A review of minibinder designs against a Baekduia SCP2 protein

The target was an SCP2 sterol-binding domain-containing protein from Baekduia, possibly a single domain of it. Its binding site comprised a face of β-strands flanked by loops, one of them especially rich in glycine.

Target sequence: MQLDFDGVCRFLEEHLGHQVFAATQDGGAEGGNTCLSVQGTLARAEGDITLVDPRPGRIEAFTVAGASTLVLLEGDFSGAVLGAMGEGLPTMVQATFRDLLVVVGALPAPAP

Starting binder sequence: SEEELIFKLASIIAALFYFIANPDMDEELVREFYEYIEEVIEEIRREPREQMSPKAKRLVEEFYRLRREFLRLHFGID

Here is the predicted structure of the unmutated complex.
């Protein structure tokens, strides 16, 4: 299923408090290497994010494990796909920001 | 299609890093993920090797490397 930038942000908002894993991968034609992998509880980032070099569009930020910050720049966004691996497995989003592929998997609900 | 395979490979590689980092994951979740890995293998086998892009080939190689680590960690297979 295709998502716009708001769709990606809504996916993350729906999984606040959930266990997630996130990776960044080279999205270019010759790419595919994983550059970063983090995991933990998803939350909204605290405070405002201001870039040294302003970019057009919104900035949205989320934390993983209370430490790693995913900074999503609408101005760099080019598309996203939502998919499930299968019943009981994480729901996956892949979002492209320039040549960076951000992959997020979320479990359906927090563990009791 | 190759685009669908690339999507599945990118997703499963991200998930493999997660499972490898967590030795005490729920056994049923690990088993379901193993079954999904087998589905991806069948999709790789259906894609003609000569028609795979360099990106797809690199992702397949990374997938098999991480699959080996996953099997060793969660199933004790060398």
């Amino acid at each position: 299923m295709q998502l716009d930038f708001d769709g990606v942000c809504r996916f993350l908002e729906e999984h606040l408090g959930h266990q997630v894993f996130a990776a960044t991968q080279d999205g270019g034609a010759e790419g595919g290497n994983t550059c970063l992998s983090v995991q933990g509880t998803l939350a909204r980032a605290e405070g405002d994010i201001t870039l040294v070099d302003p970019r057009p569009g919104r900035i949205e930020a989320f934390t993983v494990a209370g430490a790693s910050t995913l900074v999503l720049l609408e101005g760099d966004f080019s598309g996203a796909v939502l998919g499930a691996m299968g019943e009981g497995l994480p729901t996956m989003v892949q979002a492209t920001f320039r040549d960076l592929l951000v992959v997020v998997g979320a479990l359906p609900a927090p563990a009791p | 299609s190759e685009e669908e395979l690339i999507f599945k490979l990118a997703s499963i590689i991200a998930a493999l890093f997660y499972f490898i980092a967590n030795p005490d994951m729920d056994e049923e979740l690990v088993r379901e993920f193993y079954e999904y890995i087998e589905e991806v293998i069948e999709e790789i086998r259906r894609e003609p090797r000569e028609q795979m892009s360099p990106k797809a080939k690199r992702l397949v190689e990374e997938f098999y490397r991480l699959r080996r680590e996953f099997l060793r960690l969660h199933f004790g297979i060398d």

The 78-residue binder began with helix 1 across the strands, helix 2 beside target M85 and L89, and helix 3 against the glycine-rich loop, target G27 to G32. All structures and outcomes here were computed, not measured. A script made each design by mutating the incumbent, the best design up to that point.

1. The first design combined N22L, E32F and R58K. Binder N22 had hydrogen-bonded to target Q39, E32 had grazed target E87 to L89, and R58 had bonded to the backbone of target E30 and rested on G31. Predicted binding trailed far behind that of the starting design, which remained the incumbent. No reliable pose emerged; lost hydrogen bonds were a possible cause, but the mutations could not be separated.

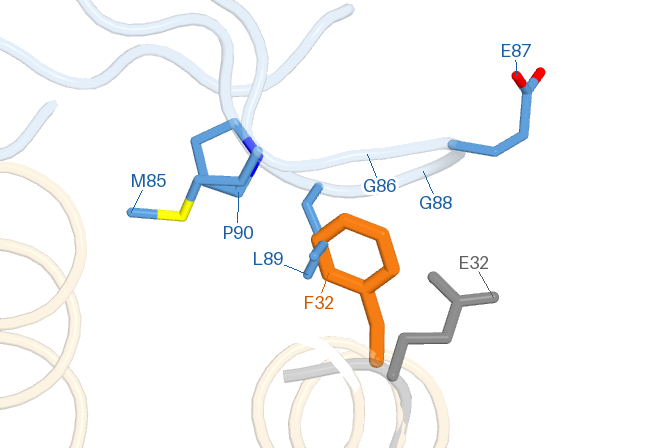
E32F, laid onto the earlier pose near target E87 to L89, with the old side chain gray, the new one orange and target residues blue. In every panel, a dashed line is a polar contact in that particular model; some don't hold up in repeat predictions, and the text doesn't count them.

2. Next came F7G, I12V, A21R and K55Y. Binder F7 had lain against target V81, G83 and Q94, I12 and A21 had skimmed target M85 and Q39 respectively, and K55 had hydrogen-bonded to the target backbone at G27 and G28. The set was expected to weaken the complex greatly and was dropped. The binder could not be placed with confidence, perhaps because glycine removed packing and loosened helix 1 while tyrosine fitted the loop poorly.

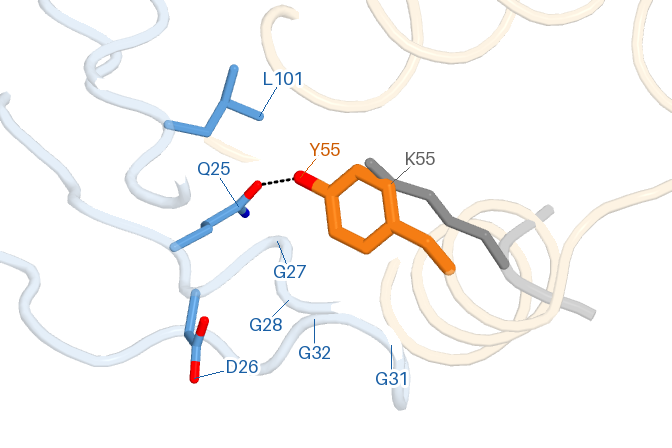
K55Y beside target G27, G28, G31 and G32.

3. E32A shortened a binder glutamate that had only brushed target E87, G88 and L89. Predicted affinity increased, and this design became the incumbent. Binder A32 packed against target L89. Alanine probably suited that nonpolar neighbor better, and it also removed a negative charge near target E87.

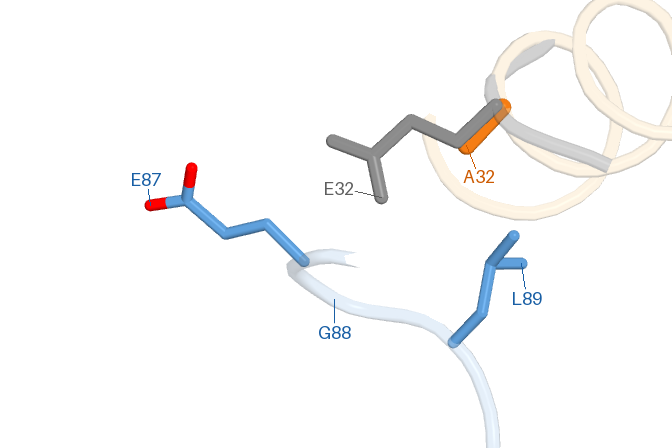
E32A beside target E87, G88 and L89.

4. F33R replaced a binder ring that had rested on target M85 and L89. In simulations, the variant bound far less favorably than the incumbent and was discarded. It had no dependable pose. The likely cost was placing a charge, which prefers water, in a hydrophobic patch, although helix packing within the binder may also have suffered.

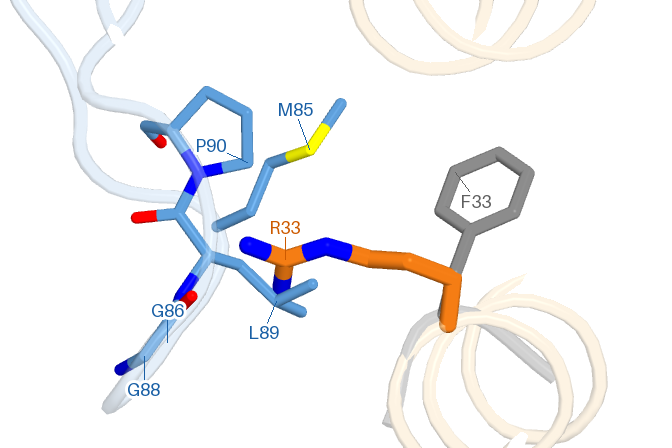
F33R, laid onto the earlier pose near target M85 and L89.

5. F17Y added a hydroxyl to the binder ring lying on target T34 and S37. The model expected binding to hold about level, and the incumbent stayed. Tyrosine kept the same partners without gaining a hydrogen bond, suggesting that the shared ring did the work.

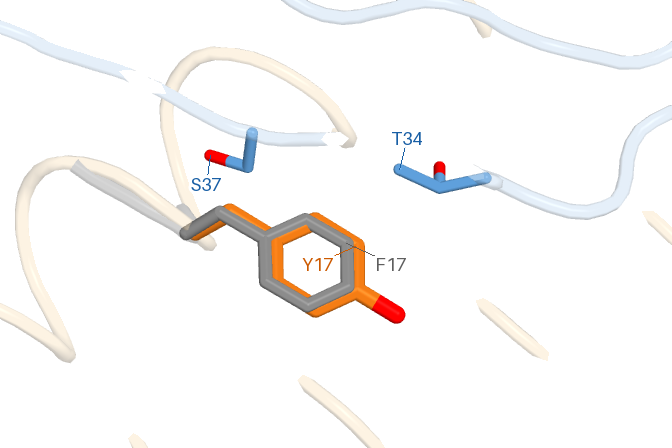
F17Y beside target T34 and S37.

6. This design carried I12T, N22L and K55L. Binder I12 had grazed target M85, while N22 and K55 had hydrogen-bonded to target Q39 and the G27 backbone respectively. The variant was predicted to bind less tightly than the incumbent and was set aside. T12 still skimmed target M85, but neither leucine kept its predecessor's bond, and binder F7 and S11 lost theirs to target Q94. This loss of polar contacts plausibly explained the decline.

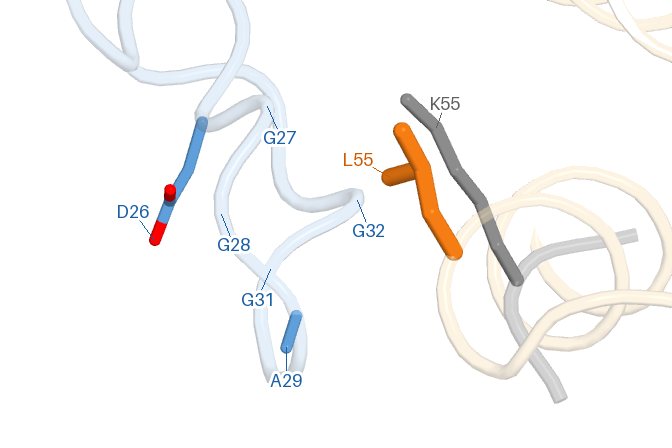
K55L beside target D26 to A29.

7. I12V, I37V and K55R were made together. Binder I12 had lightly touched target M85, I37 had lacked any lasting target contact, and K55 had bonded to the backbone of target G27. Computed binding surpassed that of the incumbent, and all three were carried forward. R55 lay against target G27 and formed a main-chain hydrogen bond with target A29, while binder P54 gained contact with target E30. The valines added no contacts, so better seating of helix 3 was the likeliest explanation, though arginine was not tested alone.

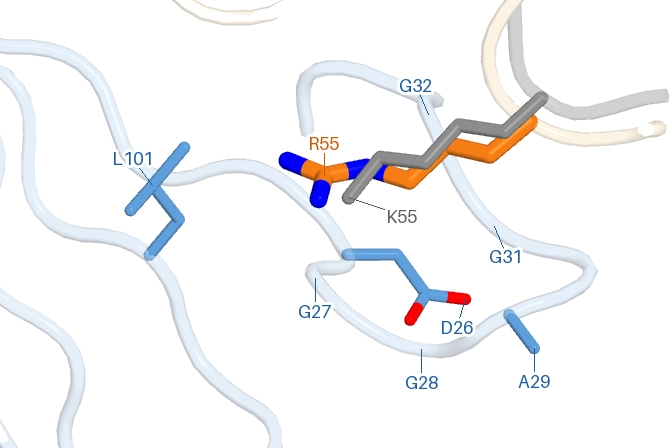
K55R beside target G27, G28 and A29.

8. A10M, A14T, N22A and F33L followed. Binder A10 had bonded through its backbone to target Q25, A14 had sat on target F21 and V103, N22 had bonded to target Q39, and F33 had by then only skimmed target M85 and L89. The combination was expected to weaken the complex severely and was not kept. No trustworthy pose resulted. Branched, polar threonine may have crowded the close fit at position 14, but any of the four could have contributed.

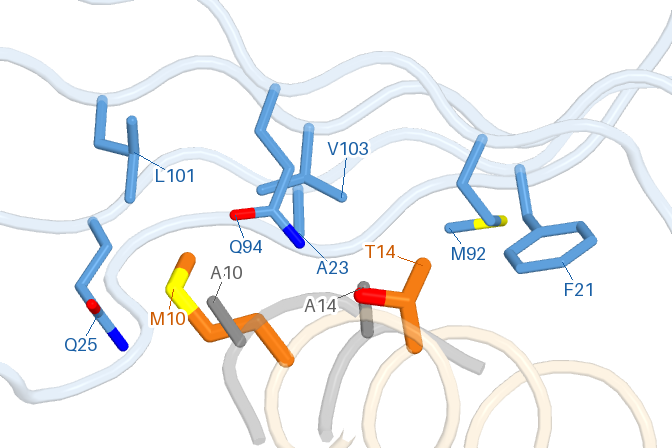
A14T and A10M near target F21, Q25, L101 and V103.

9. A21R and A32V enlarged two binder alanines, the first barely reaching target Q39 and the second resting on target L89. Predicted affinity decreased, so the incumbent stood. R21 packed against target S37 and Q39 and bonded to the S37 backbone, V32 kept its partner, and binder F7 lost target G83. The contacts, mostly gains, did not explain the result.

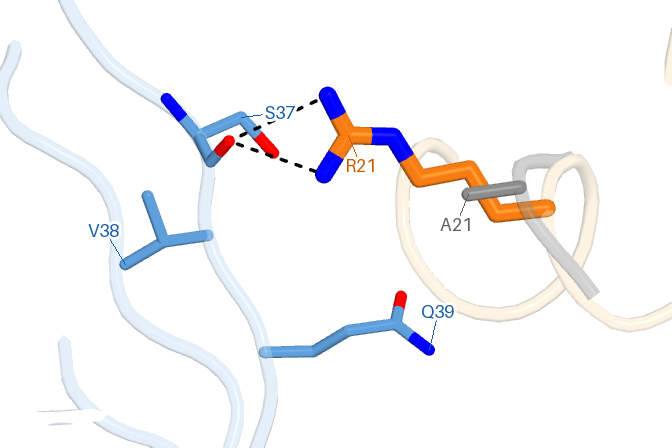
A21R beside target S37, V38 and Q39.

10. This design joined A10R, A21S, L29E and F33M. The backbone of binder A10 had bonded to target Q25; A21 had grazed target Q39, L29 target G88 and L89, and F33 target M85 and L89. In simulations, the variant bound much less favorably, and it was dropped. R10 engaged target Q25, Q94 and L101 and M33 packed more closely, but E29 had no steady contact, and binder F17, P54 and R55 each lost packing. The new charges may have been costly near nonpolar surface, or the large arginine may have shifted the binder.

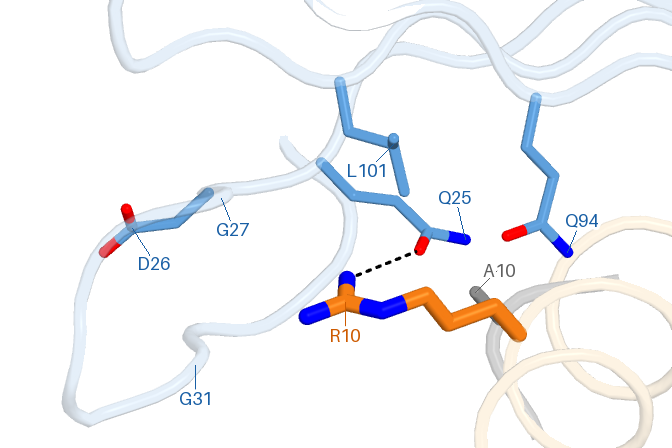
A10R beside target Q25, Q94 and L101.

11. F7I, A10P, S11M and Y18F all lay in helix 1. Binder F7 had covered target V81, G83 and Q94, A10 had bonded to target Q25, S11 had touched target M92 and bonded to Q94, and Y18 had met target F21, Q39 and L107. The model expected binding to rise, and the design became the incumbent. P10 added packing on target Q94 and L101, M11 spanned target G83, M92 and Q94, and F18 kept the tyrosine's partners. I7 retained only its backbone bond to target Q94. Broader nonpolar coverage from positions 10 and 11 probably outweighed the losses, although no mutation was isolated.

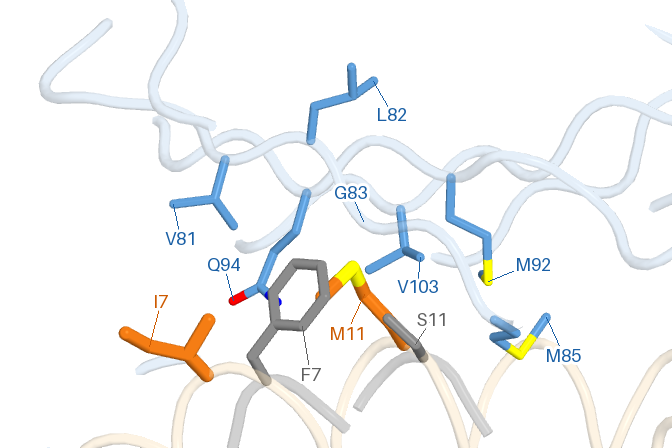
S11M and F7I near target V81, G83, M92 and Q94.

12. F18Y and D26P changed the binder ring on target F21, Q39 and L107 and a binder loop residue with no stable target contact. The variant was predicted to bind about as well as the incumbent, which was retained. Neither position changed partners, suggesting that the hydroxyl mattered little.

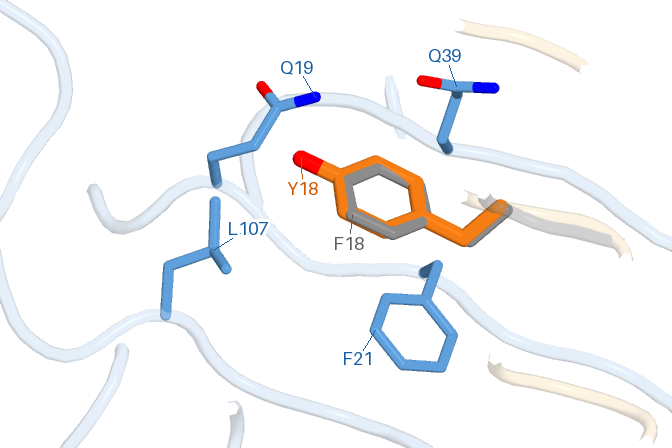
F18Y beside target F21, Q39 and L107.

13. R58V removed a binder arginine that had leaned on target G32 and hydrogen-bonded to target N33. Modelled binding resembled that of the incumbent, and the mutation was not adopted. Valine kept the packing without the bond, and binder R55 gained contact with target G31. The bond was apparently dispensable or easily compensated.

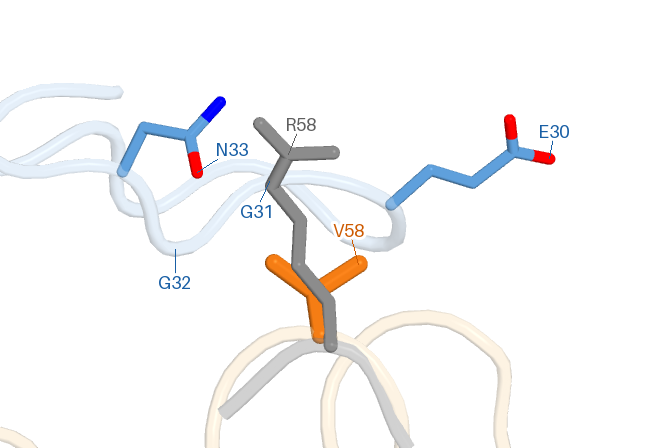
R58V beside target E30 to N33.

14. F18I, L29F, R58D and L59R came together. Binder F18 had contacted target F21, Q39 and L107, L29 target L89, and R58 target G32 and N33, while L59 had brushed target G32. The set was expected to weaken the complex sharply and was rejected. F29 gained packing and R59 gained hydrogen bonds, but I18 lost target Q39, D58 scarcely reached the loop, and binder R55 lost its bond to target D26. Possible causes included the missing ring at position 18 and an aspartate near acidic target E30.

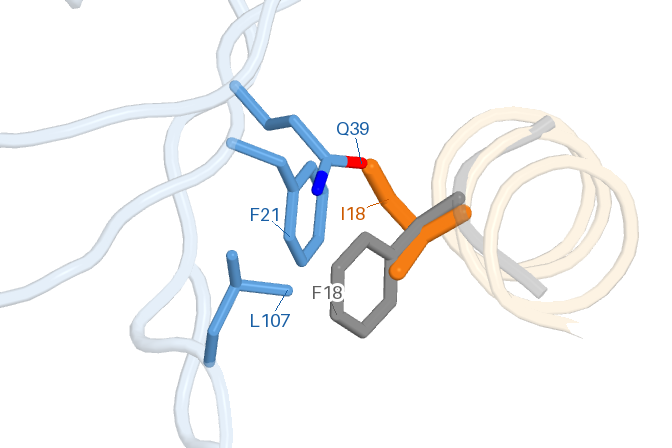
F18I beside target F21, Q39 and L107.

15. The next set was A15G, F19Y, A32K and R55Q. Binder A15 had sat on target F21 and M85, F19 had made no steady contact, A32 had met target L89, and R55 had bonded to the target backbone at D26, G28, A29 and G31. Predicted affinity decreased steeply, leaving the incumbent in place. Q55 disengaged from the target and G15 barely reached it, while Y19 grazed and K32 lay on target L89. The lost loop bonds and a more flexible helix 1 were plausible causes.

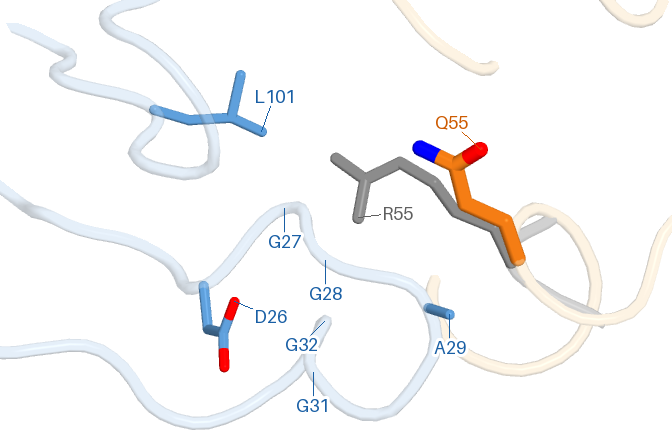
R55Q beside target D26, G28, A29 and G31.

16. This design combined P10A, F17V, R55H and R58F. Binder P10 had packed against target Q94 and L101, F17 against target T34 and S37, and both arginines had hydrogen-bonded along the glycine-rich loop or beside it. In simulations, the variant bound far less favorably and was discarded. A10 and V17 made only glancing contacts, while H55 and F58 rested on target G31 and G32 without hydrogen bonds. Since position 58 had tolerated valine, the other three mutations seemed likelier causes.

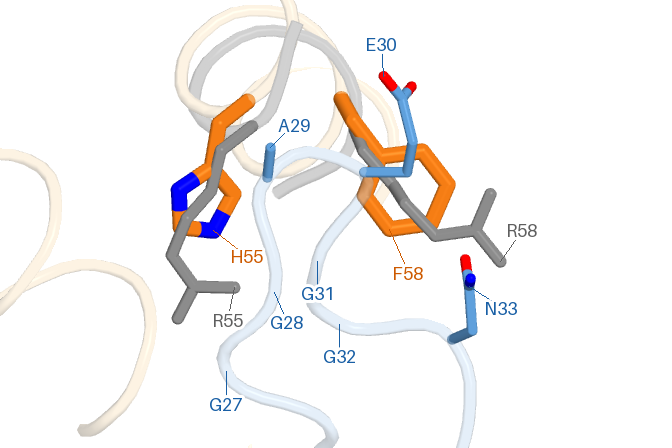
R55H and R58F along target G27 to N33.

17. F18W and L29M altered the binder ring on target F21, Q39 and L107 and the leucine on target L89. The model expected binding to rise, and both entered the incumbent. W18 kept target F21, reached P90 and hydrogen-bonded to Q39, while binder M29 took over target L107. The indole's larger surface and NH donor probably suited this partly polar patch, though methionine may have shared the credit.

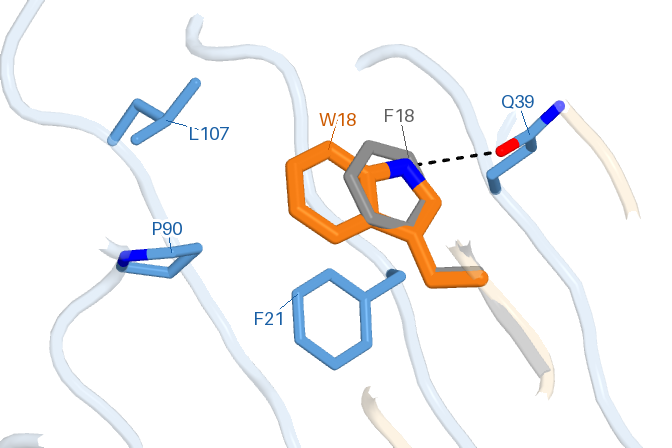
F18W beside target F21, Q39, P90 and L107.

18. M11W and R58K replaced a binder methionine lying on target G83, M92 and Q94 and an arginine that by then only skimmed target E30 to N33. The variant was predicted to bind less tightly than the incumbent and was not kept. W11 additionally reached target V81 and L82, and K58 bonded to target N33. These gains did not explain the decline, although rigid tryptophan may have fitted less comfortably than flexible methionine.

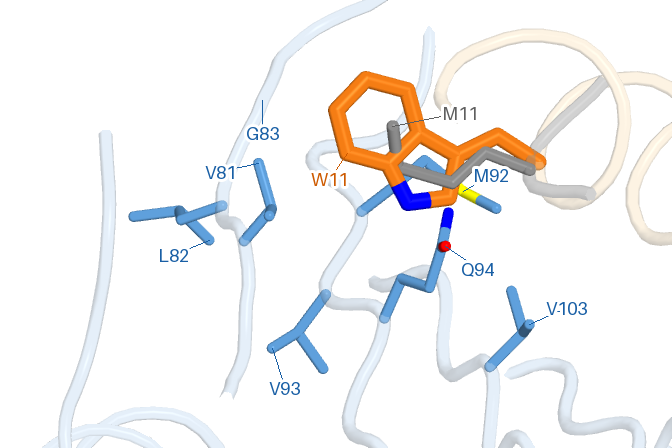
M11W beside target V81, G83, M92 and Q94.

Design 17 was the best overall, with a confidently modelled interface and predicted binding far better than at the start. It carried F7I, A10P, S11M, I12V, Y18W, L29M, E32A, I37V and K55R.

Final binder sequence: SEEELIIKLPMVIAALFWFIANPDMDEEMVRAFYEYVEEVIEEIRREPREQMSPRAKRLVEEFYRLRREFLRLHFGID

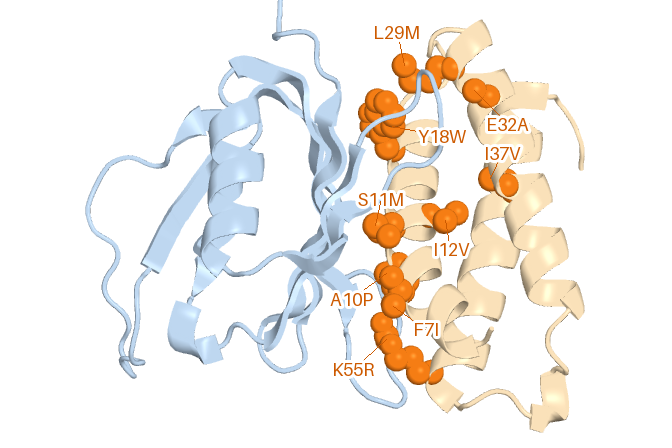
The final complex, with the target pale blue, the binder pale orange and side chains that differ from the start as orange spheres.

The predictions favored a mostly nonpolar helix 1 fitted closely to the strands. Binder P10 and M11 covered target G83, M92, Q94 and L101, and small alanines at 14 and 15 sat against target V103, F21 and M85. Aromatic rings were favored at 17, where phenylalanine and tyrosine served equally, and at 18, where tryptophan joined binder N22 in hydrogen-bonding to target Q39. On helix 2, the preferred residues were M29, A32 and F33, facing nonpolar target L107, L89 and M85. On helix 3, arginine at 55 offered a long hydrogen-bond donor to the glycine-rich loop's exposed backbone, whereas position 58 tolerated valine.

The predictions argued most directly against arginine at binder position 33 and glutamate at 32. Less certainly, because the mutations came in groups, they disfavored bulky residues at 10, tryptophan at 11, arginine at 21, glycine in helix 1, and the loss of N22, R55 or the rings at 17 and 18. Extra contacts alone did not ensure better predicted binding.